Researcher: The target is the ribosomal processing cysteine protease Prp from Synergistota: MTEIRSFRRKGNICGLNVSGHTGYAEHGADIVCAAISTLVQTLETGLTEIIRIERVKSRIDEDRGSMSLFWDGPDDLRVRTLVDTVIEVLKSVEKSYPSYVKFMEVEVDENDQSSTVRS

The starting minibinder is: QSPDERAALVLAEIAIDLSIRQLRRRPPKNPDIIAEIDRQMRAGARRGEGTLKLLMYYGARYERYLANQ

How does it sit on the target?

Modeller: The binder's first helix runs along the target helix spanning Ile31 to Glu49. Its third helix meets that same helix and reaches over to target Ile60, Glu62 and Gly65 through Met67. All structures and binding effects here are model predictions, so experiments might show otherwise.

Researcher: In the first trial, does Leu55Lys disrupt the binder's association with the target?

Modeller: Yes, association is predicted to be severely disrupted. Leu55, in the binder's third helix, rests against target Gln41, whereas the lysine variant has no reliable placement. Burying a charge there is probably costly. The starting design remains the baseline.

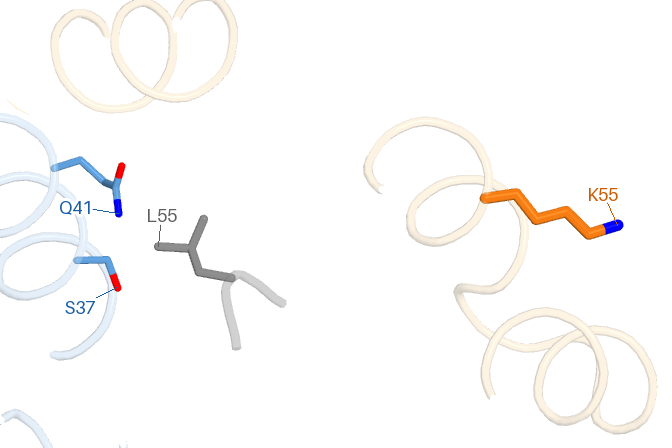
Leu55Lys beside target Ser37 and Gln41, with the old side chain gray, the new one orange and target residues blue. Only one of the repeated predictions is pictured each time, with dashes for its possible hydrogen bonds; the description keeps to bonds found in a majority of the models.

Researcher: Is Lys53Glu a gain or a loss for binding?

Modeller: A predicted gain. In the binder's third helix, Lys53 has no lasting partner, but glutamate hydrogen-bonds to target His21 and His27 and lies against His21. A carboxylate can accept hydrogen bonds from histidines, which may outweigh the contacts lost between binder Ala15 and target Ser37, and between binder Leu52 and target Val18 and Cys33. This becomes the baseline.

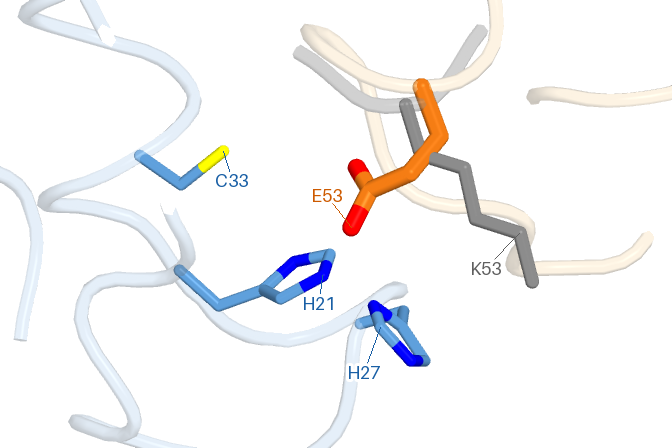
Lys53Glu with target His21, His27 and Cys33.

Researcher: How is binding affected by Gly50Ser together with Tyr57His?

Modeller: Very positively, in the prediction. Binder loop position 50 trades a glancing touch on target His27 for equally light ones on His21 and Cys33. In the third helix, binder His57 hydrogen-bonds to target Glu62, which tyrosine only grazed. Binder Glu5 also gains contact with target Gly28, while binder Ala15 and Leu52 recover target Ser37 and Val18, respectively. Neither mutation can be credited alone, and both carry forward.

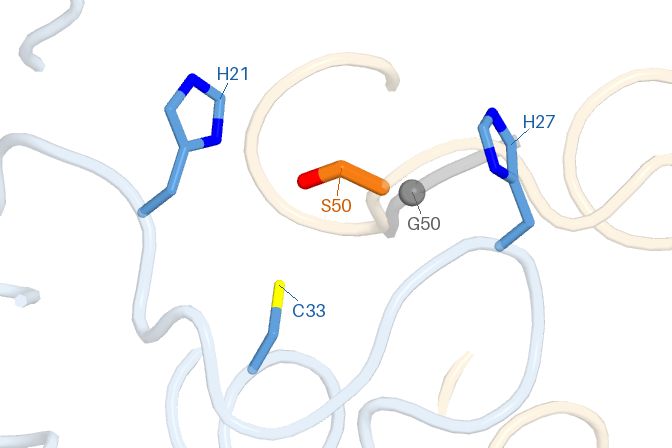
Gly50Ser with target His21, His27 and Cys33.

Researcher: What would you expect from Gln22Ile plus Leu52Gly?

Modeller: Expect much weaker binding. The binder's first-helix Gln22 touches target Glu44 and hydrogen-bonds to Thr48 and Glu49, while its third-helix Leu52 covers target Val18, Cys33 and Ser37. The variant finds no dependable pose. Losing either the polar amide or the hydrophobic bulk could be responsible, and neither mutation is kept.

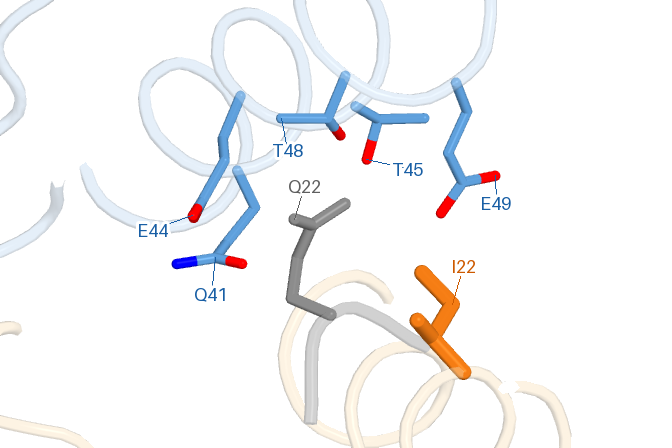
Gln22Ile with target Glu44, Thr48 and Glu49.

Researcher: Would a variant with Ser19Glu and Gly59Ser bind less well than the baseline?

Modeller: Yes, far less well, as modelled. Ser19, in the binder's first helix, has a backbone hydrogen bond with target Gln41. Glutamate also bonds to Gln41 but brings a negative charge close to target Glu44. Binder position 59, in the third helix, skims target Ile60 either way. Repulsion is a plausible cause, though the pairing leaves it unproven.

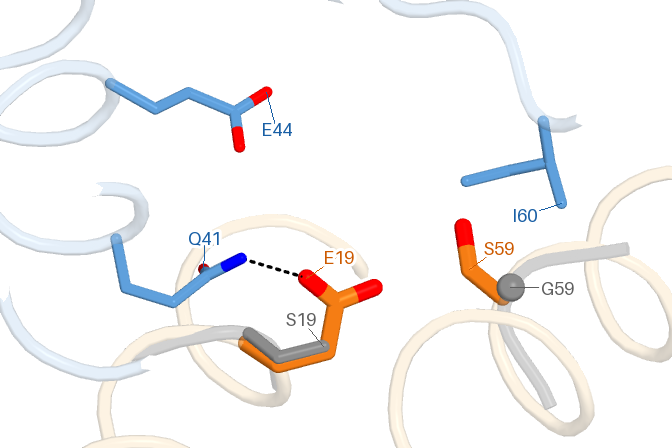
Ser19Glu and Gly59Ser with target Gln41, Glu44 and Ile60.

Researcher: Weaker or stronger: the binder with Leu18Thr?

Modeller: Much weaker, by prediction. The binder's first-helix Leu18 lies across target Gln41 and Thr45, and with threonine no clear arrangement emerges. Shorter, more polar and less suited to a helix, threonine probably cannot fill the same space.

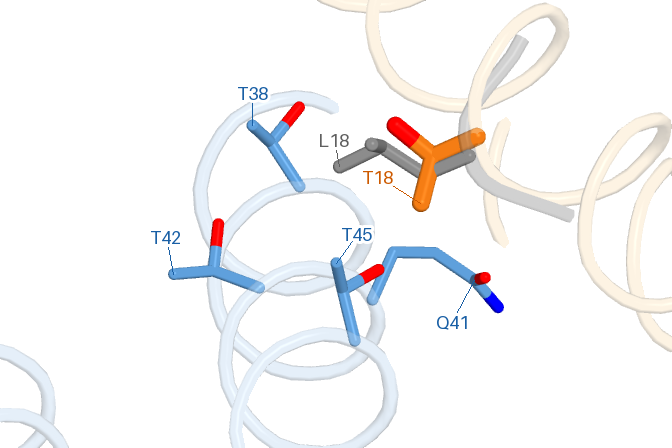
Leu18Thr with target Thr38, Gln41, Thr42 and Thr45.

Researcher: Does Asp4Leu disrupt association?

Modeller: No, predicted association is essentially unaffected. Near the start of the binder's first helix, either side chain leans on target Ile31. Binder Leu11 gains contact with that isoleucine, while the backbone hydrogen bond between binder Gly48 and target Gly28 disappears. These changes may cancel, and the baseline keeps aspartate.

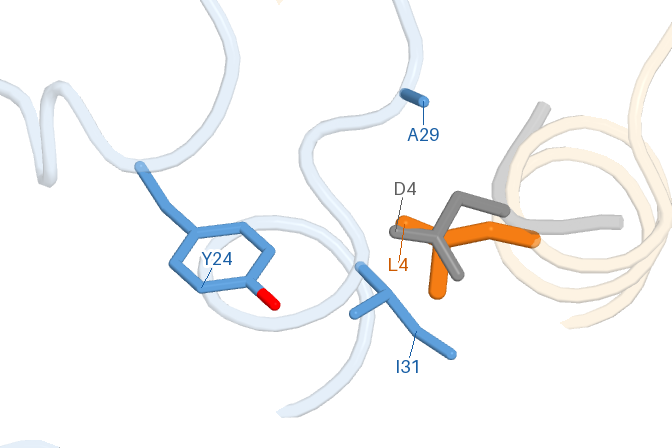
Asp4Leu with target Tyr24, Ala29 and Ile31.

Researcher: In your view, is Arg21Tyr a gain or a loss?

Modeller: A large predicted loss. Arg21, in the binder's first helix, forms a salt bridge with target Glu49. Neutral tyrosine cannot replace that charge pairing, which may be why the variant has no settled position on the target.

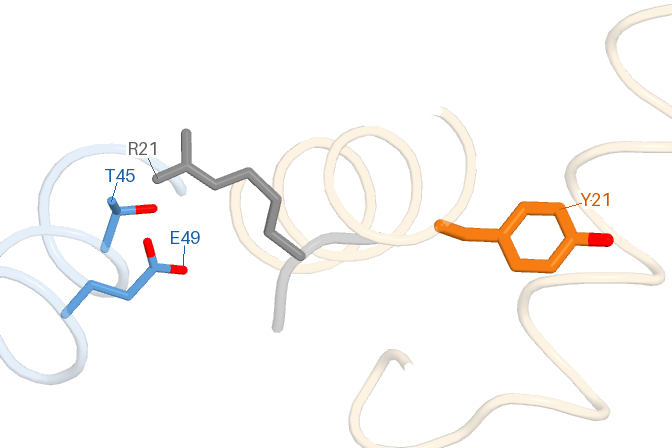
Arg21Tyr with target Thr45 and Glu49.

Researcher: How is binding affected by Met56Phe?

Modeller: Very negatively, as computed. The binder's third-helix Met56 nestles against target Ile60, Gly65, Ser66 and Met67. Phenylalanine keeps the others but loses Ile60. A flexible methionine probably follows this strand surface better than a rigid ring does.

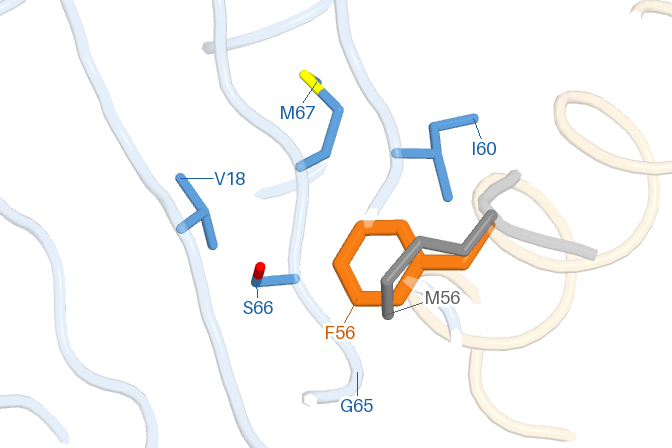
Met56Phe with target Ile60, Gly65, Ser66 and Met67.

Researcher: What would you expect if Gln22His were applied?

Modeller: Expect stronger binding. Glutamine reaches from the binder's first helix to hydrogen-bond with target Thr48 and Glu49. Histidine instead sits against target Gln41, Glu44 and Thr45, hydrogen-bonding to each and to the Thr45 backbone. Its ring offers both a flat surface and polar nitrogens, which seems to suit this patch. The baseline now carries Gln22His as well.

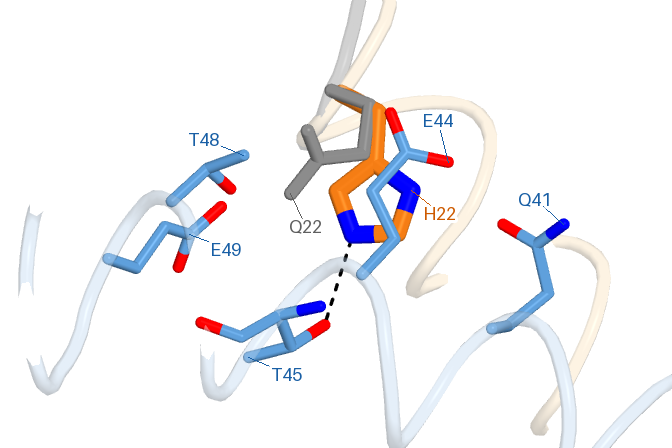
Gln22His with target Gln41, Glu44, Thr45, Thr48 and Glu49.

Researcher: Would the Ile14Gln variant bind less well than that baseline?

Modeller: Yes, it is predicted to bind far less well. Ile14, in the binder's first helix, only brushes target Thr38, yet the glutamine variant cannot be placed reliably. So light a contact does not explain the drop.

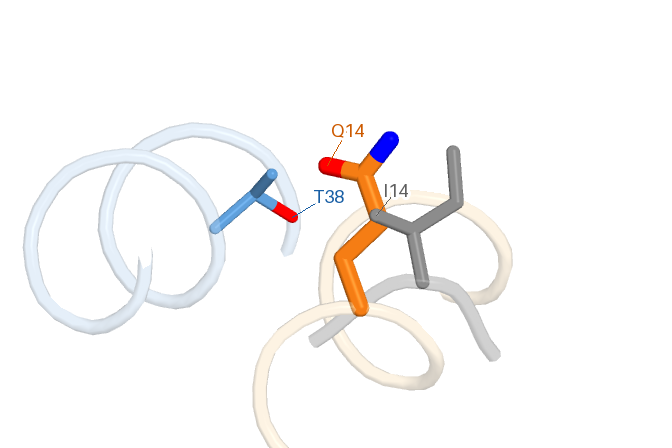
Ile14Gln with target Thr38.

Researcher: Weaker or stronger: Arg21Asn combined with Thr51Leu?

Modeller: Far weaker in the model, with no convincing pose. Asparagine cannot make binder Arg21's salt bridge to target Glu49. The binder's third-helix Thr51 fits against target Ala34 and Ser37, where leucine may be too bulky. This trial cannot separate the two effects.

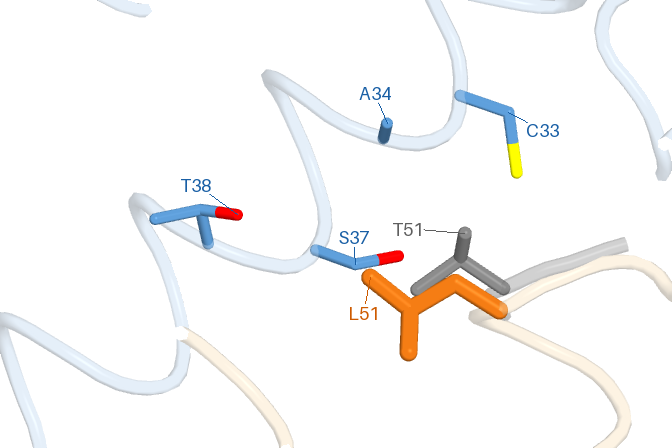
Thr51Leu with target Cys33, Ala34, Ser37 and Thr38.

Researcher: Does Ala15Gln disrupt association?

Modeller: Yes, severely, according to the prediction. The methyl group of Ala15, in the binder's first helix, tucks against target Ser37 and Thr38. With glutamine the placement becomes uncertain, suggesting that the helices approach too closely here to admit a long side chain.

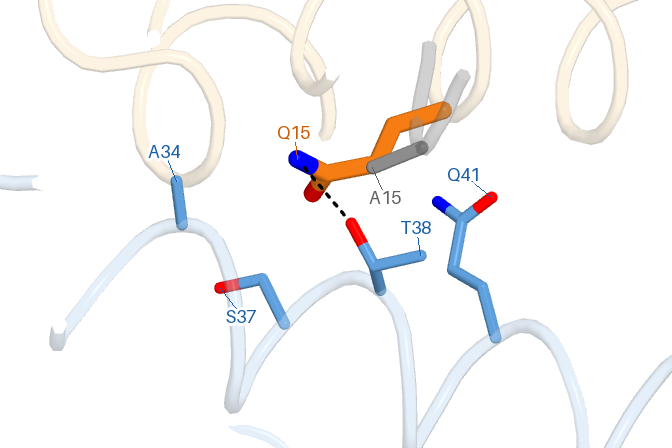
Ala15Gln with target Ala34, Ser37, Thr38 and Gln41.

Researcher: Is Leu18Val with Gly59Trp a gain or a loss?

Modeller: A heavy predicted loss, with no well-defined complex. In the baseline, binder Leu18 contacts target Gln41, and binder Gly59 just reaches target Ile60. Valine might fall short, as threonine seemed to, or tryptophan might crowd the strand, or both.

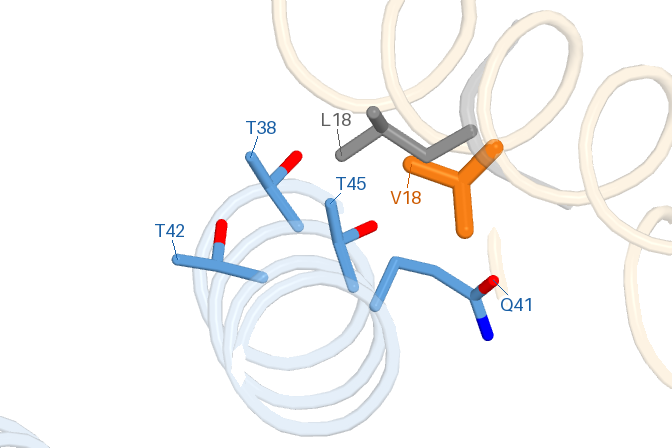
Leu18Val with target Thr38, Gln41, Thr42 and Thr45.

Researcher: How is binding affected by Pro31Ala and Met56Tyr?

Modeller: Modelled binding falls sharply. Pro31, in the binder's second helix, has no consistent contact with the target, whereas binder Met56 covers the strand patch around target Gly65. The variant lacks a trustworthy pose. Another ring at position 56 echoes the phenylalanine trial, although replacing the proline could contribute.

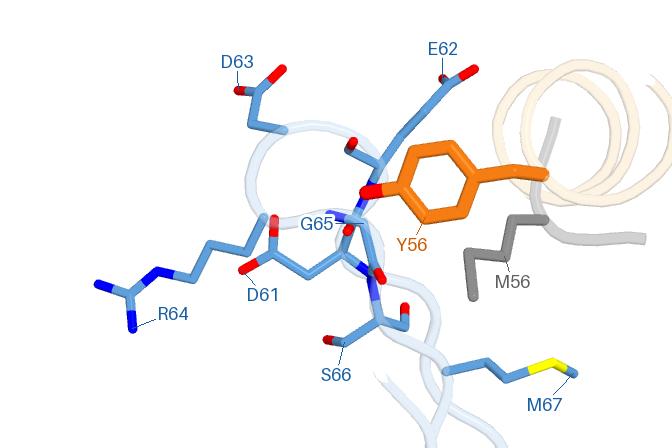
Met56Tyr with target Glu62, Gly65, Ser66 and Met67.

Researcher: What would you expect from His22Asn?

Modeller: Expect weaker binding. Asparagine still touches target Glu44 but loses histidine's hydrogen bonds to target Gln41, Glu44 and Thr45, perhaps because it is too small to span them. Binder Leu18 picks up contact with target Thr45, apparently not enough to compensate. Histidine stays.

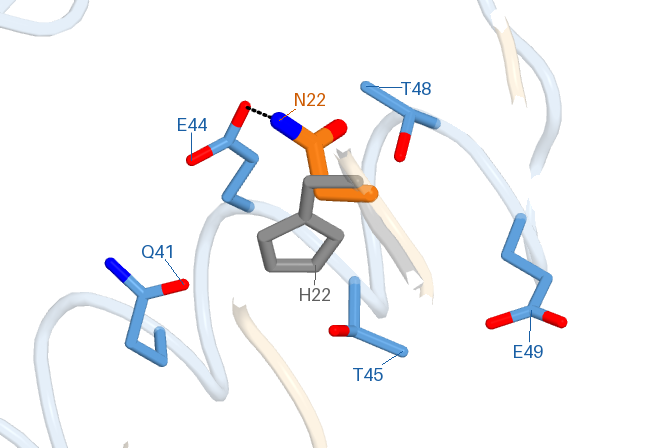
His22Asn with target Gln41, Glu44 and Thr45.

Researcher: Would the Asp4Phe variant bind less well than the baseline?

Modeller: Yes, much less well, by prediction. Binder Asp4 now rests on target Ala29 and Ile31, while phenylalanine scarcely reaches Ile31. Leucine was tolerated on an earlier baseline, so the ring's size or shape is a likelier problem than the lost charge.

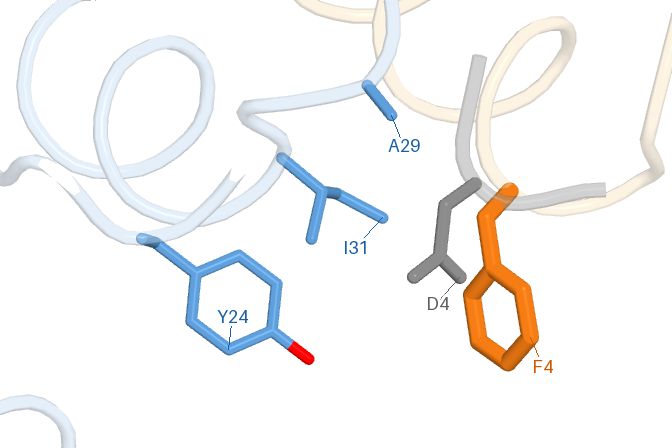
Asp4Phe with target Tyr24, Ala29 and Ile31.

Researcher: Weaker or stronger: the binder with Glu5Ile and Ser50Phe?

Modeller: Predicted to be far weaker. The binder's first-helix Glu5 lies against target Ala29, and its loop residue Ser50 grazes target Cys33. The variant has no secure placement. Phenylalanine may crowd a spot previously held by small residues, but the isoleucine could also be responsible.

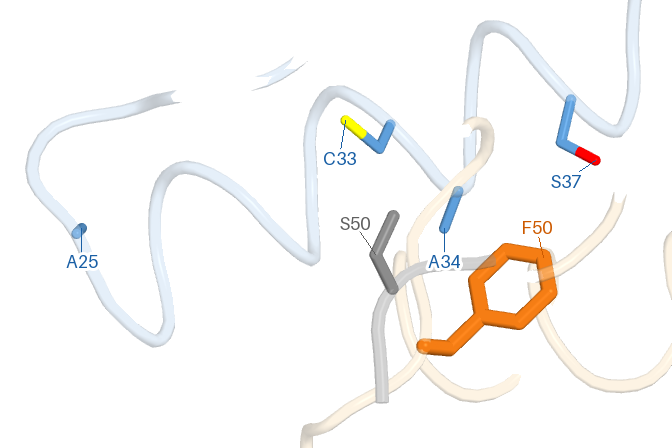
Ser50Phe with target Ala25, Cys33, Ala34 and Ser37.

Researcher: Does Arg25Asn with His57Tyr disrupt association?

Modeller: Yes, computed association is greatly weakened. Binder position 25, in the first helix, exchanges contact with target Thr48 for a hydrogen bond to Glu49. Restoring tyrosine at binder position 57 reduces the hydrogen bond with target Glu62 to a faint touch. That fits a useful role for histidine without isolating it. Neither mutation is kept.

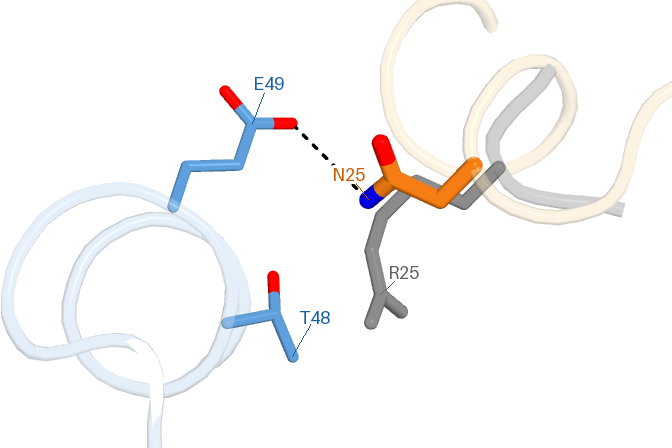
Arg25Asn with target Thr48 and Glu49.

Researcher: Which design is best overall?

Modeller: The one carrying Gln22His, Gly50Ser, Lys53Glu and Tyr57His, which has a confidently modelled interface and is predicted to bind far better than the start: QSPDERAALVLAEIAIDLSIRHLRRRPPKNPDIIAEIDRQMRAGARRGESTLELLMHYGARYERYLANQ

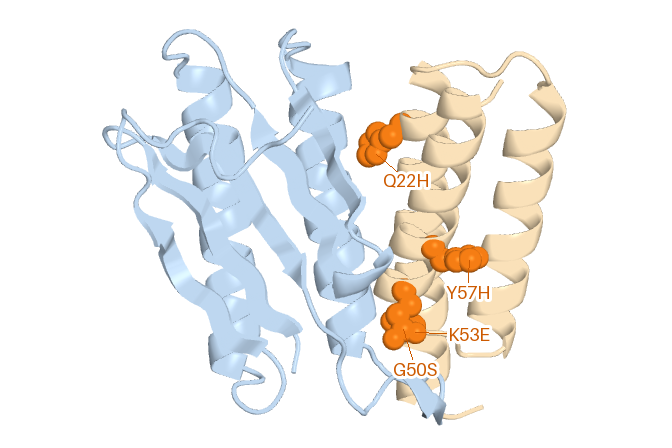
The final complex, with the target pale blue, the binder pale orange and side chains that differ from the start as orange spheres.

Researcher: What does this target want from a binder?

Modeller: Along the binder's first helix, the predictions favor a small Ala15 against target Ser37 and Thr38, a full-length Leu18 against target Gln41, and a positive Arg21 opposite target Glu49. At binder position 22 they prefer histidine to glutamine or asparagine, engaging target Gln41, Glu44 and Thr45. Binder Ile14 is also preferred to glutamine, despite its slight contact.

In the third helix, the favored design places Thr51 and Leu52 against target Ser37, hydrophobic Leu55 against target Gln41, and flexible Met56 on the target's strands. Binder His57 and Arg64 supply polar partners for target Glu62. Glutamate is favored over lysine at binder position 53, although its bonds to the target's histidines are not among the final design's steady contacts.

The predictions argue against aromatic rings at binder positions 4, 21 and 56, a long side chain at 15, a short branched one at 18 and lysine at 55. More tentatively, because those mutations came in pairs, they discourage bulk at 50, 51 and 59, glycine at 52, and a negative charge at 19 beside target Glu44.